# Shaping a helical minibinder against UPF0311 protein H490_0102915

The target is UPF0311 protein H490_0102915 from Actinomycetes, possibly a single domain of it: MTAATATAPAAARAPGELPAPTLEYVFEIRATVDPDLRIGRGADELLTFTPISGGSVTGPRLNGEVLAGGGDWAVERSGTAQLEARYLIRADDGAVIDVLNRGYFRATDEVMARMERGEAVLESDPGLYFRTAPVFQTDAPAHRWLAEHQFIGLARDGEGGAGEPQVCIRVFAVR

The starting design is a minibinder of 72 residues: KFYMRFKAIDFKLNKAERRLSDLIRRHRNGDDDDGFTDEDFREQAGETLRKIAMLQAKRMRLHREMMRAMMR

The two are predicted to dock like this:
């Protein structure tokens, strides 16, 4: 049998055109959070810790739960918070995946006022920057691709089905 | 929405606390070349302290609100 196997052709690049990385949506992490803890103020910075008590992961490439016991350290300087979350995901097949999710959070004064009032702010709002670059580790064969790619996260506030407070991150693989 | 609400309050607290620290440093170092009097310090530090107290109270209320939401 001589059936031709076609692969998707790479688009021809015009001279002078820069190649751009593309993003593929892979899953959303919905981390359930407790009230943040103020650790203290250094020179020009404020350090806080937000405990992570659970949550879920849903998407085309990964489904599972966020395990309790992790958290998110945030350092705010000059209106930008640098975030470093560390926690575990248990996939539906039982595999455990380590997450180190670093990112940045900042907003305009107008968006800050809306957030302070408890109004919803979309991750696409031009006055909000809430983006992450998660790194994953696992040895499970079904999930090794997580340890072989770069990722970008688009983050937002959220709530679970019982109204529990969440931070929600749509994760995209860089291709 | 609780995560972003905490962040908004904390950004304002950090800014106000930094301003207070700057006022204290300016007052103690005797930078009189710019006309910063004891009266200027009392007025501006007092205003800043009131803002800090208001933001701290707001943060405490938010914490209680979040705890109630979690207890459902």
């Amino acid at each position: 049998m001589t059936a031709a196997t076609a692969t998707a052709p790479a688009a021809a690049r015009a001279p002078g055109e820069l190649p751009a990385p593309t993003l593929e949506y892979v899953f959303e992490i919905r981390a359930t959070v407790d009230p943040d803890l103020r650790i203290g103020r250094g020179a020009d910075e404020l350090l806080t810790f937000t405990p992570i008590s659970g949550g879920s992961v849903t998407g085309p490439r990964l489904n599972g739960e966020v395990l309790a016991g992790g958290g998110d350290w945030a350092v705010e300087r000059s209106g930008t918070a640098q975030l470093e979350a560390r926690y575990l995901i248990r996939a539906d097949d039982g595999a455990v995946i380590d997450v180190l999710n670093r990112g940045y959070f900042r907003a305009t004064d107008e968006v800050m006022a809306r957030m302070e009032r408890g109004e919803a702010v979309l991750e696409s709002d031009p006055g909000l920057y809430f983006r992450t670059a998660p790194v994953f580790q696992t040895d499970a064969p079904a999930h090794r691709w997580l340890a072989e790619h770069q990722f970008i996260g688009l983050a937002r506030d959220g709530e679970g089905g019982a109204g529990e407070p969440q931070v929600c991150i749509r994760v995209f693989a860089v291709r | 929405k609780f995560y972003m609400r905490f962040k908004a309050i904390d950004f304002k607290l950090n800014k106000a606390e930094r301003r207070l620290s700057d006022l204290i440093r300016r007052h103690r170092n005797g930078d009189d070349d710019d006309g910063f009097t004891d009266e200027d310090f009392r007025e501006q530090a007092g205003e800043t302290l009131r803002k800090i107290a208001m933001l701290q109270a707001k943060r405490m209320r938010l914490h209680r609100e979040m705890m109630r939401a979690m207890m459902r």

The site spans a sheet surface carrying the target's Thr48, Phe105 and Phe130, a helix carrying Met112, Met115 and Glu116, and a loop running through Pro35, Asp36 and Arg38. The binder lays its first helix across this surface, while its second helix reaches the loop and Glu116.

All structures here are computer models, and their effects on binding are predicted by scoring them, not measured. Each round modifies the incumbent, the best design so far, and is compared with it.

## Along the first helix

Q: What happens when the binder takes Lys7→Gln and Leu13→Glu, both in its first helix?

A: The variant is predicted to bind worse. Gln7 still rests against the target's Phe105 but loses the hydrogen bond that lysine makes to Thr48. Glu13 forms a salt bridge with the target's Arg38, which leucine only grazes. The loss at position 7 may outweigh that gain, though the paired substitutions cannot be judged separately. The starting design remains the incumbent.

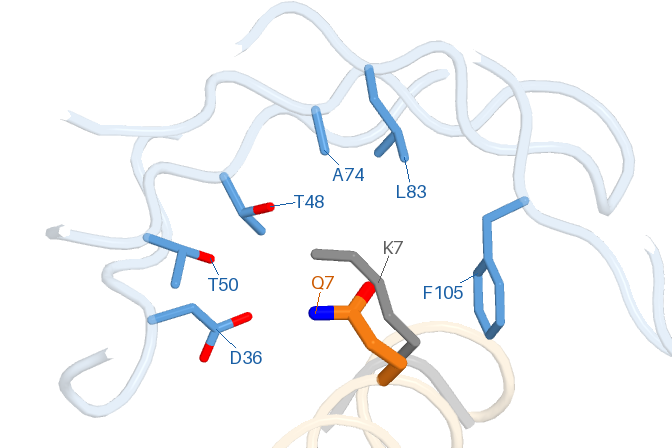
Lys7→Gln, with the old side chain in gray, the new one in orange and target residues, including Thr48 and Phe105, in blue. Only one of the repeated predictions is pictured each time, with dashes for its possible hydrogen bonds; the discussion ignores those that don't recur across predictions.

Q: How does a charge reversal farther along the helix, Glu17→Arg, fare?

A: It is inferior by the score. Glu17 forms a salt bridge with the target's Arg38 and lies against Arg41. Arginine gives up that bridge and brings positive charge close to both, so repulsion is the likely cost. Glu17 stays.

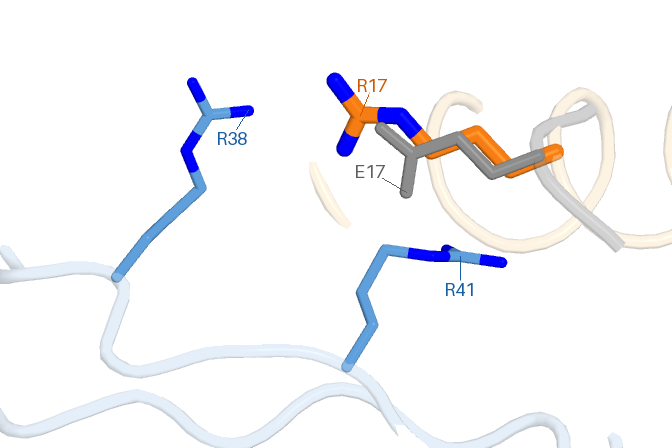
Glu17→Arg beside the target's Arg38 and Arg41.

Q: What about Met4→Arg, near the start of the helix?

A: The modelled interface deteriorates sharply. Met4 nestles among the target's Phe105, Met115, Leu128, Phe130, Arg156 and Asp157. Arginine gains a salt bridge to Asp157 and a hydrogen bond to the backbone of Val121, but loses Leu128, Phe130 and Arg156. A flexible, nonpolar side chain suits this largely hydrophobic pocket, and the new polar bonds apparently cannot repay the lost packing. Met4 is kept.

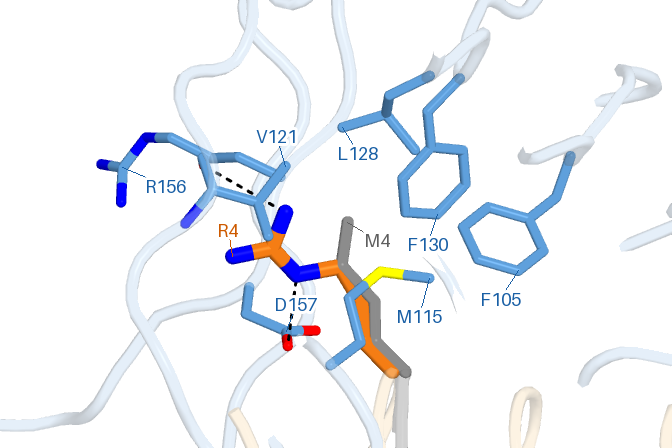
Met4→Arg among the target's Phe105, Met115, Leu128, Phe130 and Asp157.

Q: Where do Arg5→Gln and Asn14→His, in the same helix, take the design?

A: The pair is superior by the score. Arg5 simply lies against the target's Gly118, whereas Gln5 also packs against Glu116 and hydrogen-bonds to its backbone. His14 retains asparagine's contacts with the target's Leu46 and Glu76, trades a hydrogen bond to Arg41 for one to the backbone of Ala43, and adds packing against Glu45. Either substitution could be responsible, and both enter the new incumbent.

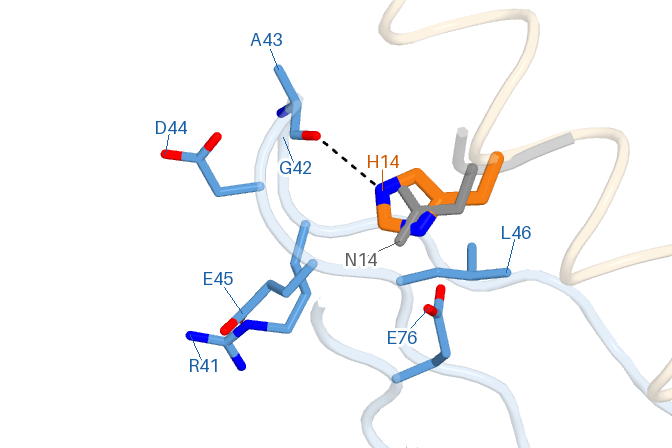
Asn14→His near the target's Arg41, Ala43, Glu45, Leu46 and Glu76.

## The second helix and its neighbours

Q: Does His63→Lys, in the second helix, make a difference?

A: Predicted binding is about the same. Both side chains lean on the target's Pro35, which suggests that this contact does not need a ring. The incumbent keeps histidine.

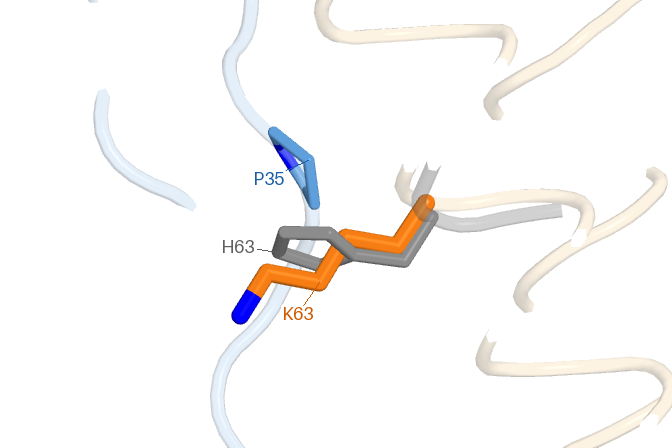
His63→Lys next to the target's Pro35.

Q: And if the same helix is trimmed by Leu55→Ala?

A: The score hardly moves. Leu55 only brushes the target's Glu116, and alanine makes no lasting contact, so there seems to be little to lose. The incumbent stands.

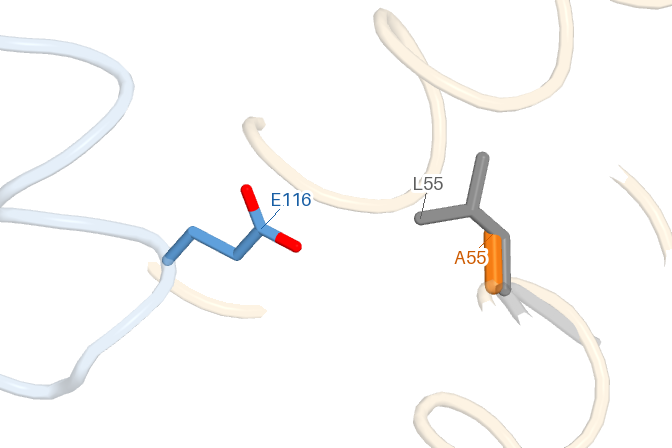
Leu55→Ala near the target's Glu116.

Q: What follows from Ala8→Lys in the first helix together with Arg59→Glu in the second?

A: The modelled interface deteriorates. Little Ala8 fits against the target's Met112, Met115 and Glu116. Lysine keeps Met112 but leaves the others, reaching instead to Phe105 and the backbone of Ala107, while the binder's Gln5 loses its bond to Glu116. Glu59 removes a positive charge near the target's Arg38 but forfeits arginine's hydrogen bond to the backbone of Asp36. Crowding at position 8, the lost bond at 59, or both may be to blame. Neither substitution is kept.

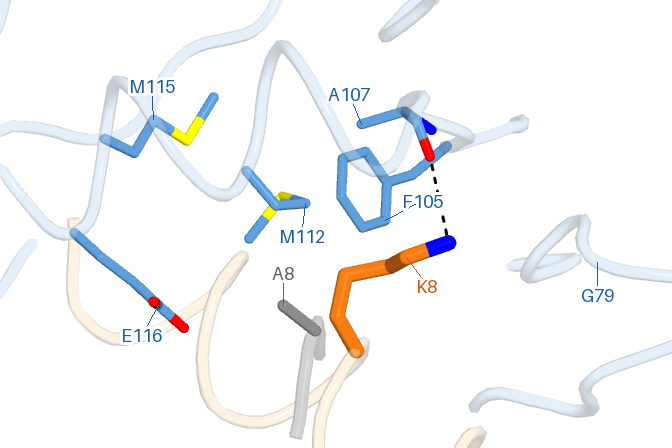
Ala8→Lys with the target's Phe105, Ala107, Met112, Met115 and Glu116.

## The middle of the first helix

Q: How does the design respond to Lys7→Glu with Phe11→Lys, a helical turn apart?

A: It is predicted to bind far worse. In the incumbent, Lys7 bonds to the target's Asp36 and Thr48, while Phe11 packs among Glu76, Gly79, Ala81, Phe105 and Met112. The variant cannot be placed on the target with confidence, so its contacts are unknown. An acid near Asp36 and a charge in the ring's place are both plausible liabilities. The incumbent is unchanged.

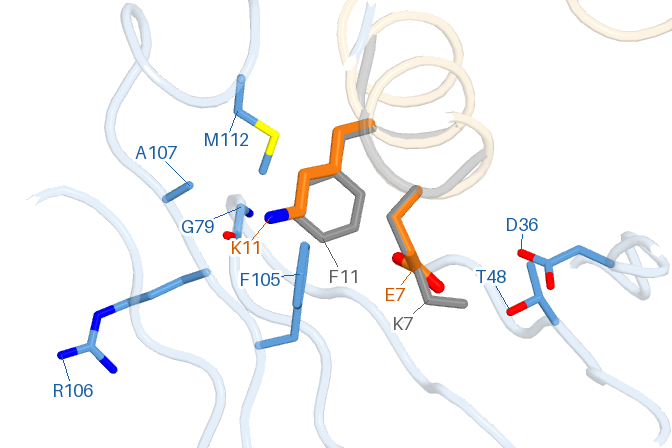
Phe11→Lys and Lys7→Glu, with the variant laid onto the earlier design's pose, near the target's Asp36, Thr48, Phe105 and Met112.

Q: What does Phe11→Tyr do on its own?

A: The variant is inferior by the score. Tyrosine still touches the target's Gly79 and Met112 but no longer packs against Glu76, Ala81 or Phe105. The added hydroxyl may keep the ring from seating as phenylalanine does. Phe11 stays.

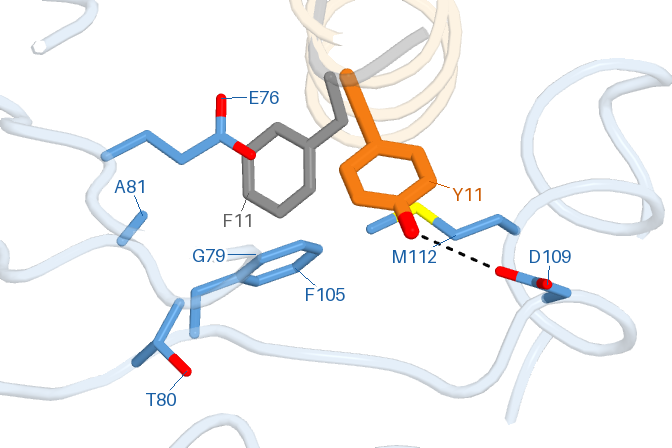
Phe11→Tyr among the target's Glu76, Gly79, Ala81, Phe105 and Met112.

## The edges of the site and the loop around Asp36

Q: What comes of reverting with His14→Asn while making Met70→Gly at the end of the second helix?

A: The two designs are about level by the score. Asn14 recovers its hydrogen bond to the target's Arg41 and keeps the one to Glu76. Gly70 gives up methionine's packing against Asp34, Pro35 and Pro165. Unless the effects cancel, neither position is demanding, which hints that Gln5 matters more than His14 in the earlier gain. The incumbent retains His14 and Met70.

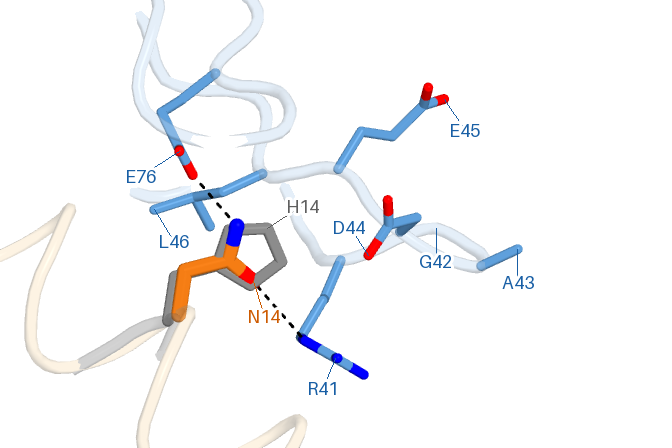
His14→Asn near the target's Arg41, Ala43, Leu46 and Glu76.

Q: How do Glu17→Asp and Arg59→His, one on each helix, work out?

A: Predicted binding is worse. The shorter Asp17 preserves the salt bridge to the target's Arg38. His59 hydrogen-bonds to Asp36, but loses arginine's bond to that residue's backbone and its packing against Arg38. Both variants that replace Arg59 fall behind, so its reach may matter, although each carries another substitution. This pair is dropped.

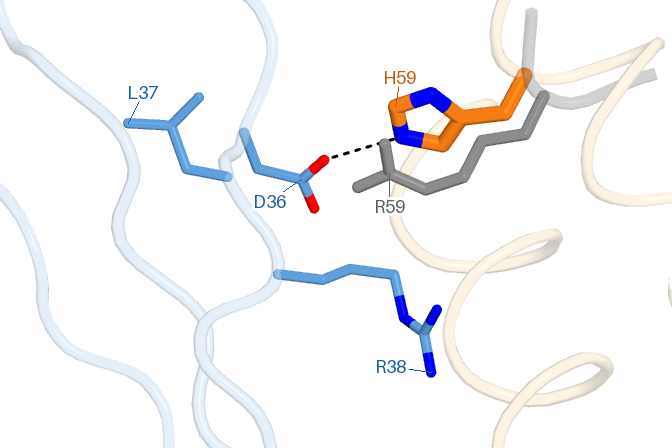
Arg59→His beside the target's Asp36, Leu37 and Arg38.

Q: What is the effect of replacing a lysine on each helix, Lys7→Asn and Lys58→Gly?

A: The result is far inferior by the score. Asn7 keeps contact with the target's Phe105 but loses the salt bridge to Asp36 and the hydrogen bond to Thr48. Gly58 loses the salt bridge to the target's Glu116, and glycine also tends to loosen helices. The damage cannot be apportioned, but Lys7's long, charged side chain again looks useful. Both lysines stay.

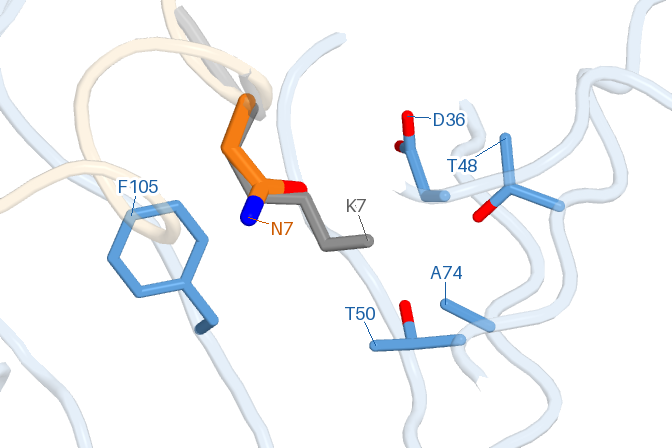
Lys7→Asn near the target's Asp36, Thr48 and Phe105.

Q: Does Phe2→His, at the start of the first helix, shift anything?

A: The modelled interface is about as good as before. Either ring lies against the target's Pro165, so this edge seems to tolerate a more polar side chain. The incumbent keeps Phe2.

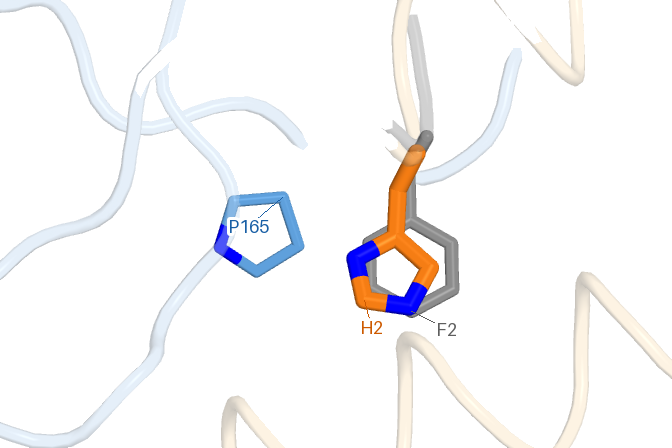
Phe2→His against the target's Pro165.

Q: What about Phe6→Lys together with Arg18→His, both in the first helix?

A: Predicted binding is essentially unchanged. Lys6 gives up the ring's contact with the target's Pro35 and forms a salt bridge with Asp36. His18 stays against the target's Ala43 and adds a hydrogen bond to Asp44. Meanwhile, the binder's Arg59 loses its bond to the Asp36 backbone, so gains and losses may balance. Neither substitution is adopted.

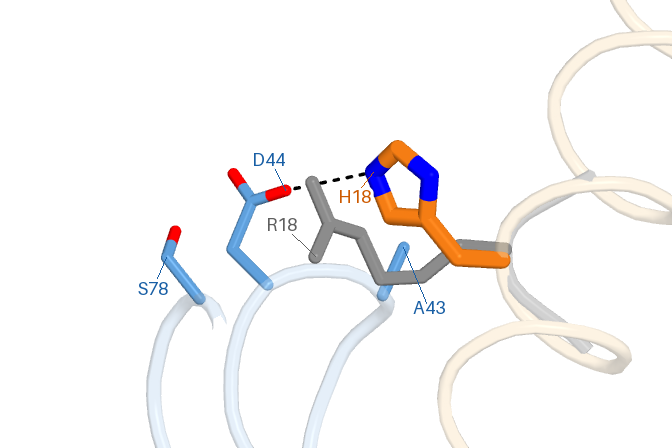
Arg18→His near the target's Ala43 and Asp44.

## The first helix at positions 11 and 6

Q: How does Phe11→Leu compare with the incumbent?

A: It is predicted to bind worse. Leucine keeps most of the ring's neighbours, exchanging the target's Ala81 for Thr80, while the binder's Gln5 loses its backbone bond to Glu116. Since tyrosine also falls short, this spot seems to favor phenylalanine's particular shape, beyond being merely hydrophobic or aromatic. Phe11 remains.

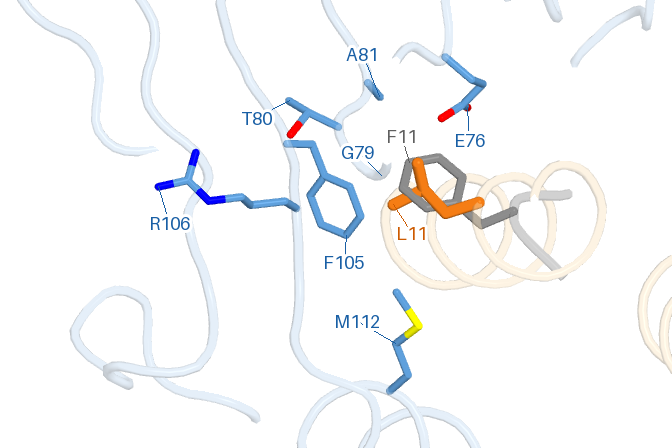
Phe11→Leu among the target's Thr80, Ala81, Phe105 and Met112.

Q: What happens with Phe6→Glu?

A: The modelled interface improves. Glu6 leaves the target's Pro35 but still packs against Asp36 and hydrogen-bonds to its backbone, despite their like charges. Elsewhere, the binder's Lys58 gains a bond to the backbone of the target's Glu116, and Gln5 gains contact with Met115. These additions may outweigh the repulsion, though the contacts do not fully explain the result. The binder's Tyr3 also loses its bond to the target's Asp72, as it does in several level and inferior variants, so that bond is a poor guide. Glu6 joins the incumbent.

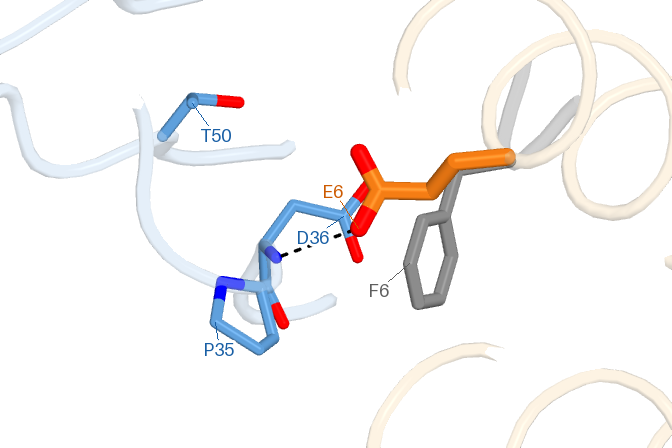
Phe6→Glu beside the target's Pro35 and Asp36.

## What this target wants

The best design overall carries Arg5→Gln, Phe6→Glu and Asn14→His. It has a confidently modelled interface and is predicted to bind far better than the starting design.

Its sequence is: KFYMQEKAIDFKLHKAERRLSDLIRRHRNGDDDDGFTDEDFREQAGETLRKIAMLQAKRMRLHREMMRAMMR

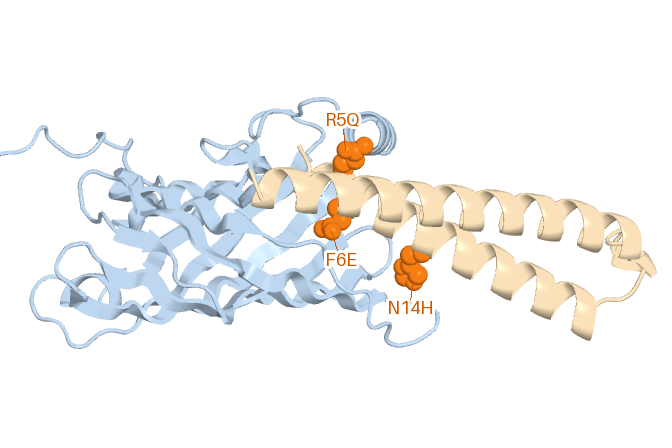
The whole final complex, with the target in pale blue, the binder in pale orange and the side chains that differ from the start as orange spheres.

The predictions favor a nonpolar core on the binder's first helix: methionine at position 4, in the pocket lined by the target's Leu128 and Phe130, and phenylalanine at 11, against Phe105 and Met112. They also favor an acid at 17, facing the target's Arg38, and glutamate at 6, bonded to the Asp36 backbone.

Evidence from paired substitutions is less certain. It points to Lys7 for the target's Thr48, a small side chain at 8, Gln5 and Lys58 for the target's Glu116, and Arg59 for the Asp36 loop. Binder positions 2, 55 and 63 tolerate the replacements tried, and 14, 18 and 70 may do so too.

By these predictions, the things to avoid are arginine in the position 4 pocket, positive charge at 17, even modest departures from Phe11, and probably the loss of Lys7. A new salt bridge is not enough reason to accept a substitution, especially when it costs packing in the core.